# An antibody Fv against the helical face of B9LUV3

The starting design was an antibody Fv seated on a mostly helical surface of its target, the protein with UniProt accession B9LUV3.

Target: MVSLGLVVARFNDSVTEPMAEAAREAATDRDAVIVDEVSVPGAYDSPLAADRLARRDDVDAVAVVGAIVTGDTDHDHVIASATADKLTQVSLDRDTPVTFGVSGPGMSGAEARERIDKGADAAEAAIDLADELD

Starting design: VH: QVQLVQSGAEVKKPGASVKVSCKGSGYTFTKYWMHWVRQAPGQRLEWIGEIYPGDSDTYYNQKFKGRVTLTVDISASTAYMELSSLRSEDTAVYYCARGRWVYHTGSYMDVWGQGTLVTVSS VL: DVVMTQSPLSLPVTPGEPASISCRSSQSLLHSRGNTYLSWYLQKPGQSPQLLIYGISNRFSGVPDRFSGSGSGTDFTLKISRVEAEDVGVYYCMQGTHQPYTFGQGTKVEIK

Predicted starting complex, target first:
């Protein structure tokens, strides 16, 4: 019924691959179809991939999964905010739901793994928005 | 074909450090977690920590409270565990073990090294 | 830390007979979306541990189908339908839901 595009960031694939697996499982559980997946180097590269998927006539919504693992720098916070802002802009420009499942900055490894569900949450939110705004 | 080969037995005095190596072969080193697990004589297995060579993501058992450091040398397909401020109760066989973290089955350790006996005695 | 408690700690068996090992956790091993991260290992005399079962019930490659795992929440079981001489050793359950990962005490299976 709902056709999803999925964007998966490769950075920190110890987290992002399980998040993508969770997203795929959530889509299957909702009888949605992932029509294409795009792999990008990092979360901050996802807006272009999301834009290309959102342009497709056969894509009803896009889910993005990525990780931003903080060190002692403000760089990670800036990247997370910029990525979220640009993904929101893609959604508005393409009139297509775009959700962002991110394992956020400042998170310990144990917390990161408990947040793998954010991949599933992003897929479910994308499906919910596609259904509600139909 | 997948093998983990560890460095040889060590005898140390209290207060010293030990660095155990674990060389992986027969698989893509950067795509699997490397775990470290120890077993004191007659005791249960005890998880020390894990490192993902692909991105250096590392998690430690808090019991070791900054005494353990896990590192990798990707070019040599080798993982290292360094344990400092050794005590007699650190006497154990130390294993490396390869594993994956998979969303629906979690973390599991599918290939184990032969073990490295570390003896701490005065 | 999550405490894993195995029962029995010693299990003498007659070859060809079934065996059952219990493992209980001090906390639910259910991850937030229903996954449970419980595995079983066998340490044969003088050897490193080897994986038998992961994700409660999935047999690892090469593990005979006489081994089966089951359970949920806090209670888990490993069954051996017909024990063979090669099955002797110490069996450990491990939880991987909560860090640090923790093992049970071990169950020593030996021939009567």

Every structure and binding outcome here was computed, and none was measured. Binder residues carry HC (heavy chain) or LC (light chain) and are numbered sequentially along each chain; residues without a prefix belong to the target.

HC K31, HC W33, HC Y52, HC D55 and HC D57 gathered around N12, D13 and S14. From CDR-H3, HC W101 lay against P18, R113 and I116, while HC Y103 rested on E21, A22, E25 and I116. HC E50 and LC Y101 held R113, and CDR-L1 faced the acidic D117, D121 and E124.

## CDR-L1 and the acidic helix

The first candidate, LC H31Y, was predicted to associate with the target about as readily as the start. Histidine had only grazed R113, E114 and D117, whereas tyrosine leaned on R113 and D117 and hydrogen-bonded to the R113 backbone. The closer contact brought no clear benefit, so the start remained the working design.

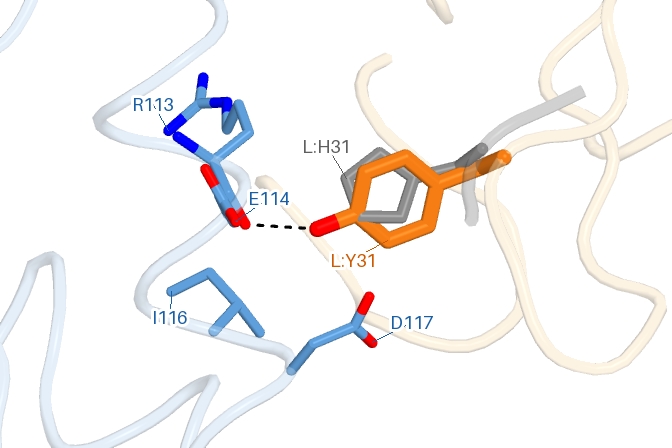
LC H31Y near R113, E114, I116 and D117, with the old side chain gray, the new one orange and target residues blue. Only one of the repeated predictions is pictured each time, with dashes for its possible hydrogen bonds; the discussion ignores those that don't recur across predictions.

With LC S32K engineered in, the target was expected to find the binder an essentially unchanged partner. Serine's hydrogen bond to D117 gave way to simple packing, with no salt bridge despite the opposite charges. Serine stayed.

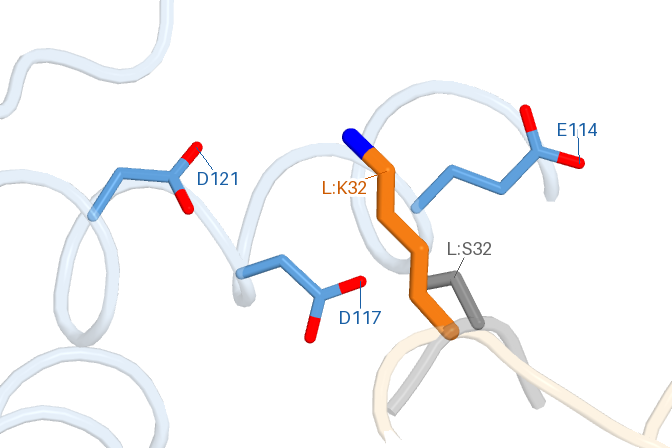
LC S32K beside E114, D117 and D121.

Swapping in HC W33N and LC R33K left an about equally good predicted binder, and neither was kept. Lysine preserved arginine's salt bridges to D121 and E124, but asparagine hardly reached S14, where tryptophan had rested. The pose shifted: HC T30 gained hydrogen bonds to D13 and S14 while HC E50 lost its bridge to R113, so gains may have offset losses.

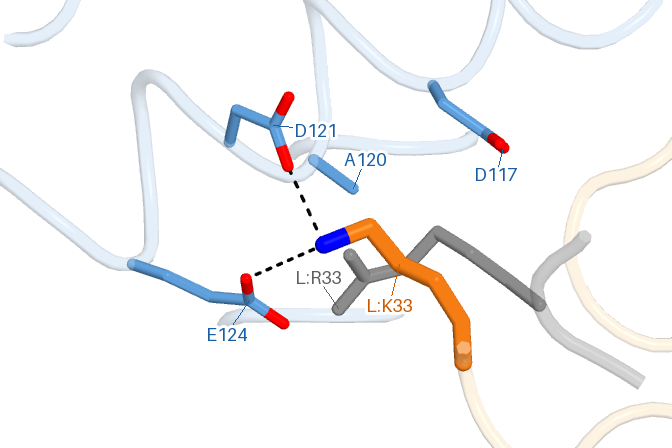
LC R33K with D117, A120, D121 and E124.

## CDR-H3 and the surroundings of R113

Following HC H104K and HC S107D, the binder was predicted to bind slightly more strongly. Lysine settled against E25, which histidine had only brushed, and aspartate formed a salt bridge to R113 where serine had made no lasting contact. Both charges complemented their neighbours, though their contributions could not be separated. The pair entered the working design.

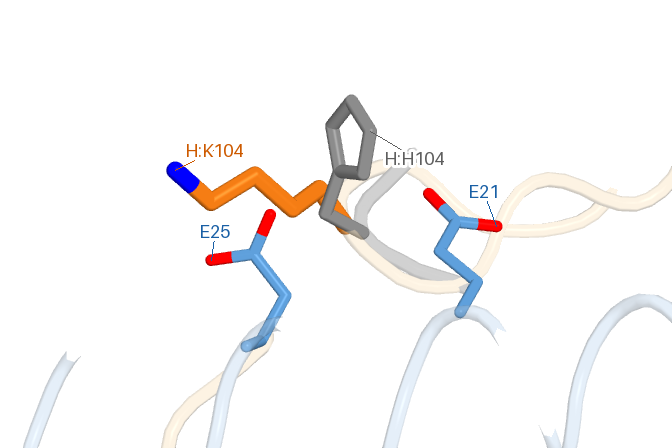
HC H104K near E21 and E25.

The candidate carrying HC E50Y, HC Y103W and LC R33N was predicted to associate far less readily than the working design and was dropped. No reliable pose emerged, leaving only the old contacts as clues. The mutations removed the charges that had paired with R113, D121 and E124 and enlarged a ring fitted among E21, A22, E25 and I116. Any of these could have hurt.

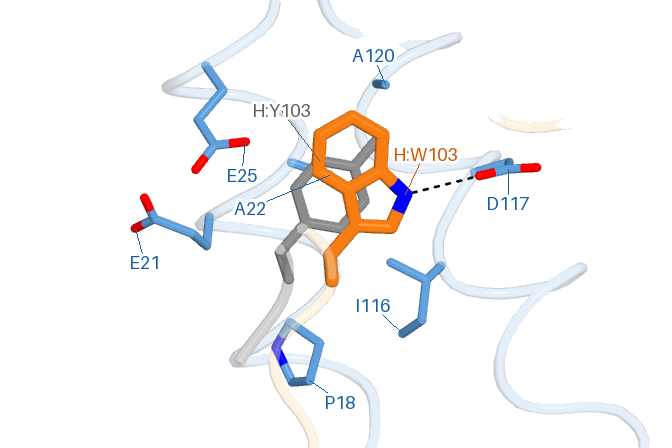
HC Y103W among P18, E21, A22, E25 and I116.

With HC D55G, HC W101V, LC S32Y and LC Y101S built in, the target was expected to find a much looser partner. This candidate also could not be placed with confidence and was discarded. The old side chains had supplied hydrogen bonds to N12, S14, D117 and R113, plus tryptophan's broad contact with P18, R113 and I116, so several supports probably failed together.

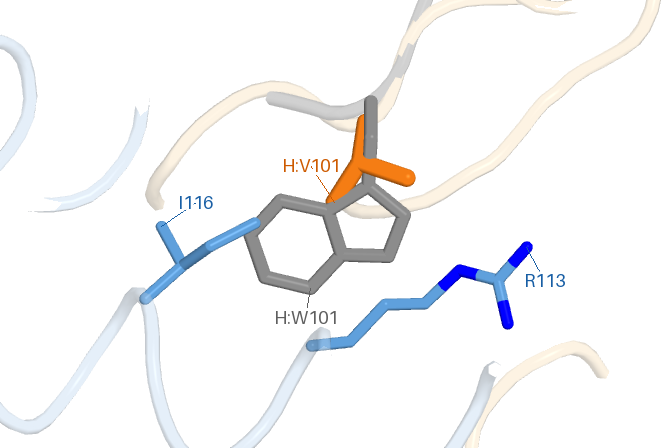
HC W101V near R113 and I116, with the old binder laid onto the new pose.

Swapping in HC D57E, HC D107S, LC H31Y and LC Q99Y produced a stronger predicted binder, which became the working design. HC E57 kept aspartate's salt bridge to R115 but lost its hydrogen bond to S14. The return to HC S107 removed a bridge to R113, and HC E50 lost its own.

Meanwhile, LC Y31 replaced glancing contacts with packing and hydrogen bonds at R113 and D117, and LC Y99 reached R113 as well as glutamine's old partner, G109. Aromatic rings suit arginine's long, flat-ended side chain and may have outweighed the lost bridges. LC H31Y alone had made little difference earlier, however, so the credit belonged to the combination.

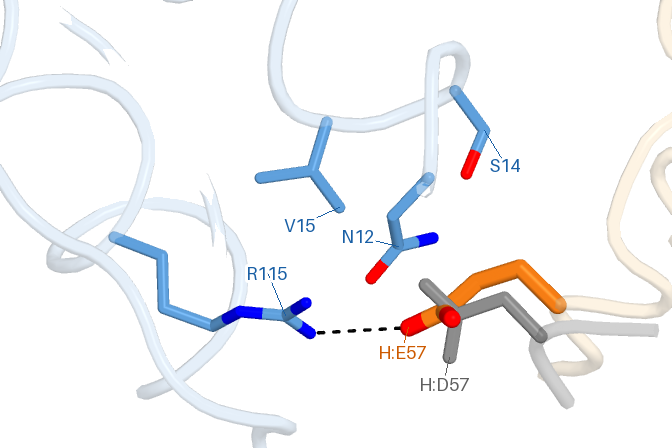
HC D57E with N12, S14, V15 and R115.

Following HC W101Y, LC Y37I and LC T97Q, modelled binding was far weaker, and all three were rejected. HC Y101 still met R113 and I116 but no longer covered P18. LC I37 lost a faint contact with R113, while LC Q97 kept the backbone hydrogen bond there. Hydrogen bonds to N12 and D13 also disappeared. The smaller ring at HC 101 was a plausible cause, but was never tested alone.

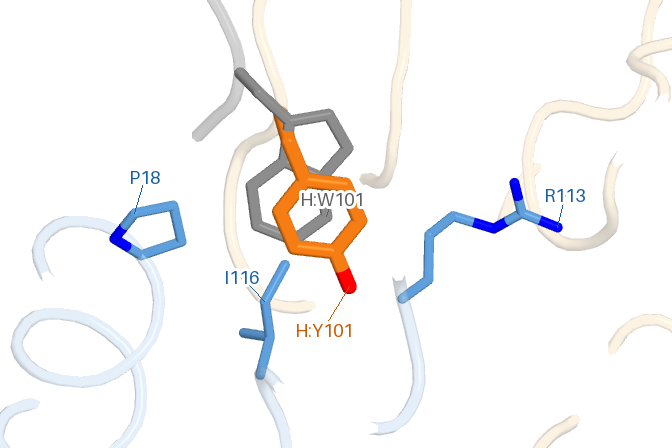
HC W101Y against P18, R113 and I116.

## The edges of the interface

The candidate with HC V102T, LC N35K, LC R59T and LC G96S was predicted to associate more readily, and all four mutations were carried forward. LC K35 formed a salt bridge to E25, where asparagine had held no partner. HC 102 still only skimmed E21, LC 59 stayed out of contact, and LC S96 lost glycine's backbone hydrogen bond to R113. The new charge pair offered the simplest explanation, although HC E57 and HC K104 also gained hydrogen bonds, to N12 and E21 respectively.

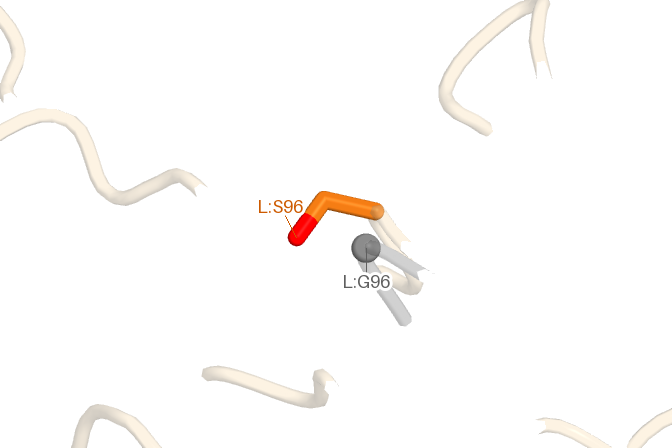
LC G96S, with no target residue close enough to draw.

With HC R100Y introduced, the target was expected to find much the same partner. Neither side chain made lasting contact with it, and small gains and losses elsewhere seemed to cancel. Arginine was retained.

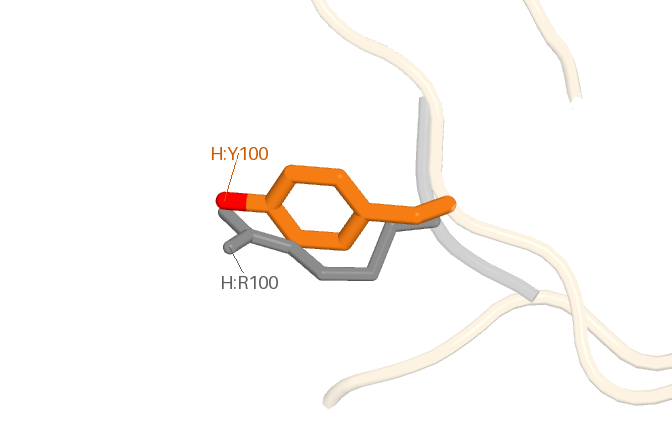
HC R100Y, with no target residue within drawing range.

## The light-chain loops and CDR-H2

Swapping in LC Y31W left a comparably good predicted binder, so tyrosine stayed. Tryptophan still lay against R113 but hydrogen-bonded to D117 instead of the R113 backbone, and LC R33 lost its bridge to D117. Either ring appeared able to serve here.

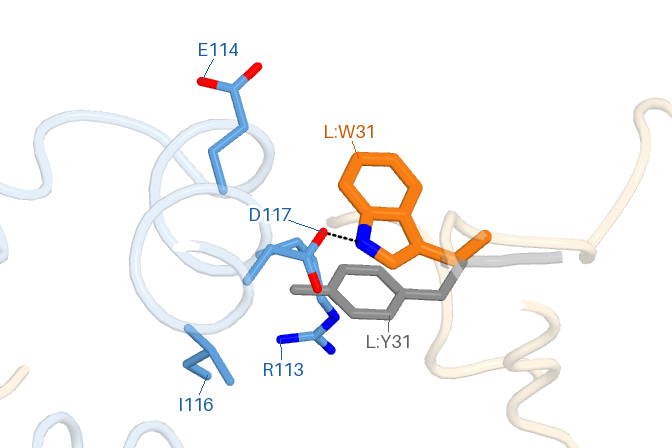
LC Y31W beside R113, E114, I116 and D117.

Following LC S96H, the binder was predicted to bind more weakly, and the mutation was rejected. Histidine made hydrogen bonds to R113, which serine had scarcely touched, but CDR-H2 lost hydrogen bonds to N12, D13 and R115. A side chain bulkier than glycine or serine may have nudged the binder, buying local contacts at the cost of distant ones.

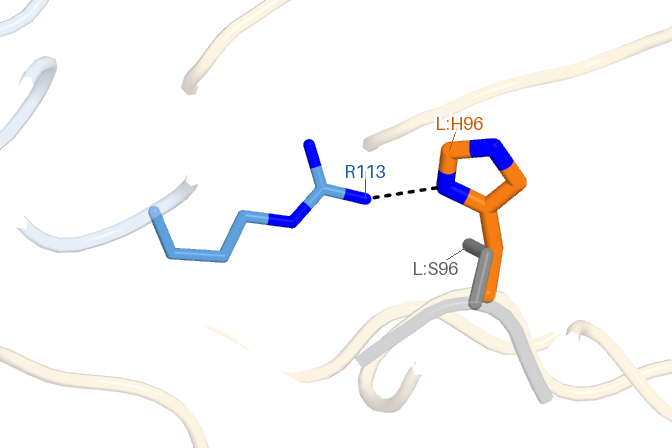
LC S96H next to R113.

The LC T97I candidate was predicted to associate about as readily as the working design and was not adopted. A faint contact with R113 became a faint one with E114. HC Y59 gained contacts with G109 and A110, perhaps compensating as HC K31 and HC Y52 let go of D13.

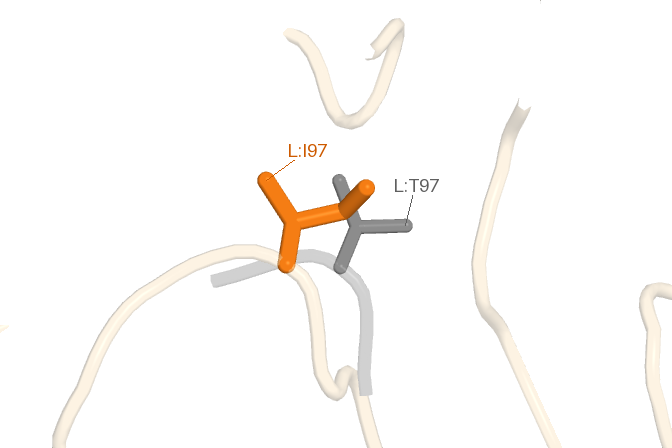
LC T97I, with no target residue near enough to show.

With HC E57N, HC R100Y and LC Y31W engineered in, the target was expected to find a roughly unchanged partner, and the working design stood. Asparagine traded glutamate's links to N12 and R115 for a hydrogen bond to S14. HC Y100 remained out of contact, and LC W31 lay on R113 without tyrosine's hydrogen bond. The R115 bridge thus seemed dispensable in this setting.

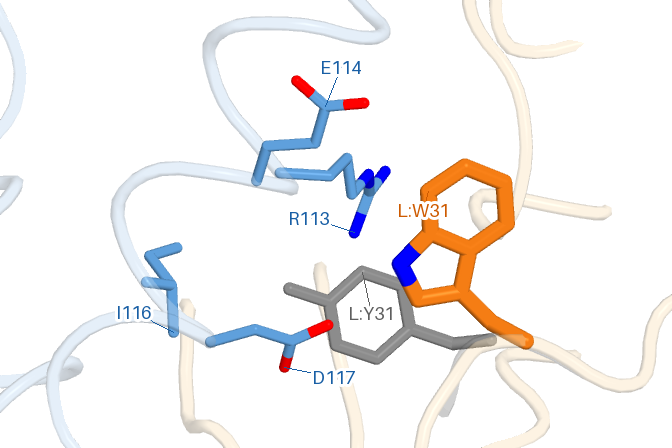
LC Y31W in the combined candidate, with R113, E114, I116 and D117.

## What the target wants from a binder

The best design overall carried HC D57E, HC V102T and HC H104K together with LC H31Y, LC N35K, LC R59T, LC G96S and LC Q99Y. Its predicted binding was far better than that of the start, although the modelled interface was only moderately confident.

Final design: VH: QVQLVQSGAEVKKPGASVKVSCKGSGYTFTKYWMHWVRQAPGQRLEWIGEIYPGDSETYYNQKFKGRVTLTVDISASTAYMELSSLRSEDTAVYYCARGRWTYKTGSYMDVWGQGTLVTVSS VL: DVVMTQSPLSLPVTPGEPASISCRSSQSLLYSRGKTYLSWYLQKPGQSPQLLIYGISNTFSGVPDRFSGSGSGTDFTLKISRVEAEDVGVYYCMQSTHYPYTFGQGTKVEIK

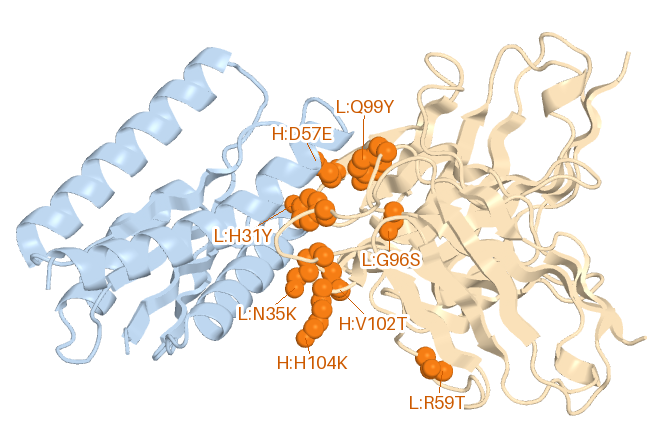
The final complex, with the target pale blue, the binder pale orange and side chains that differ from the start as orange spheres.

The predictions favored an aromatic centre, with HC W101 spanning P18, R113 and I116, HC Y103 lying over E21 and A22, and rings at LC 31 and LC 99 against R113. Around it they favored positive side chains at LC 33, facing D121 and E124, and at LC 35, facing E25. Hydrogen-bonding groups completed the interface: HC Y52 and HC D55 at N12 to S14, LC S32 at D117, and LC Y101 at R113.

They disfavored histidine at LC 96, where a small residue seemed preferable. They also disfavored the combinations that shrank HC W101, or that enlarged HC Y103 while removing the charges at HC 50 and LC 33. Most of these preferences came from grouped mutations and remain inferences, and extra contacts at one position did not reliably improve predicted binding.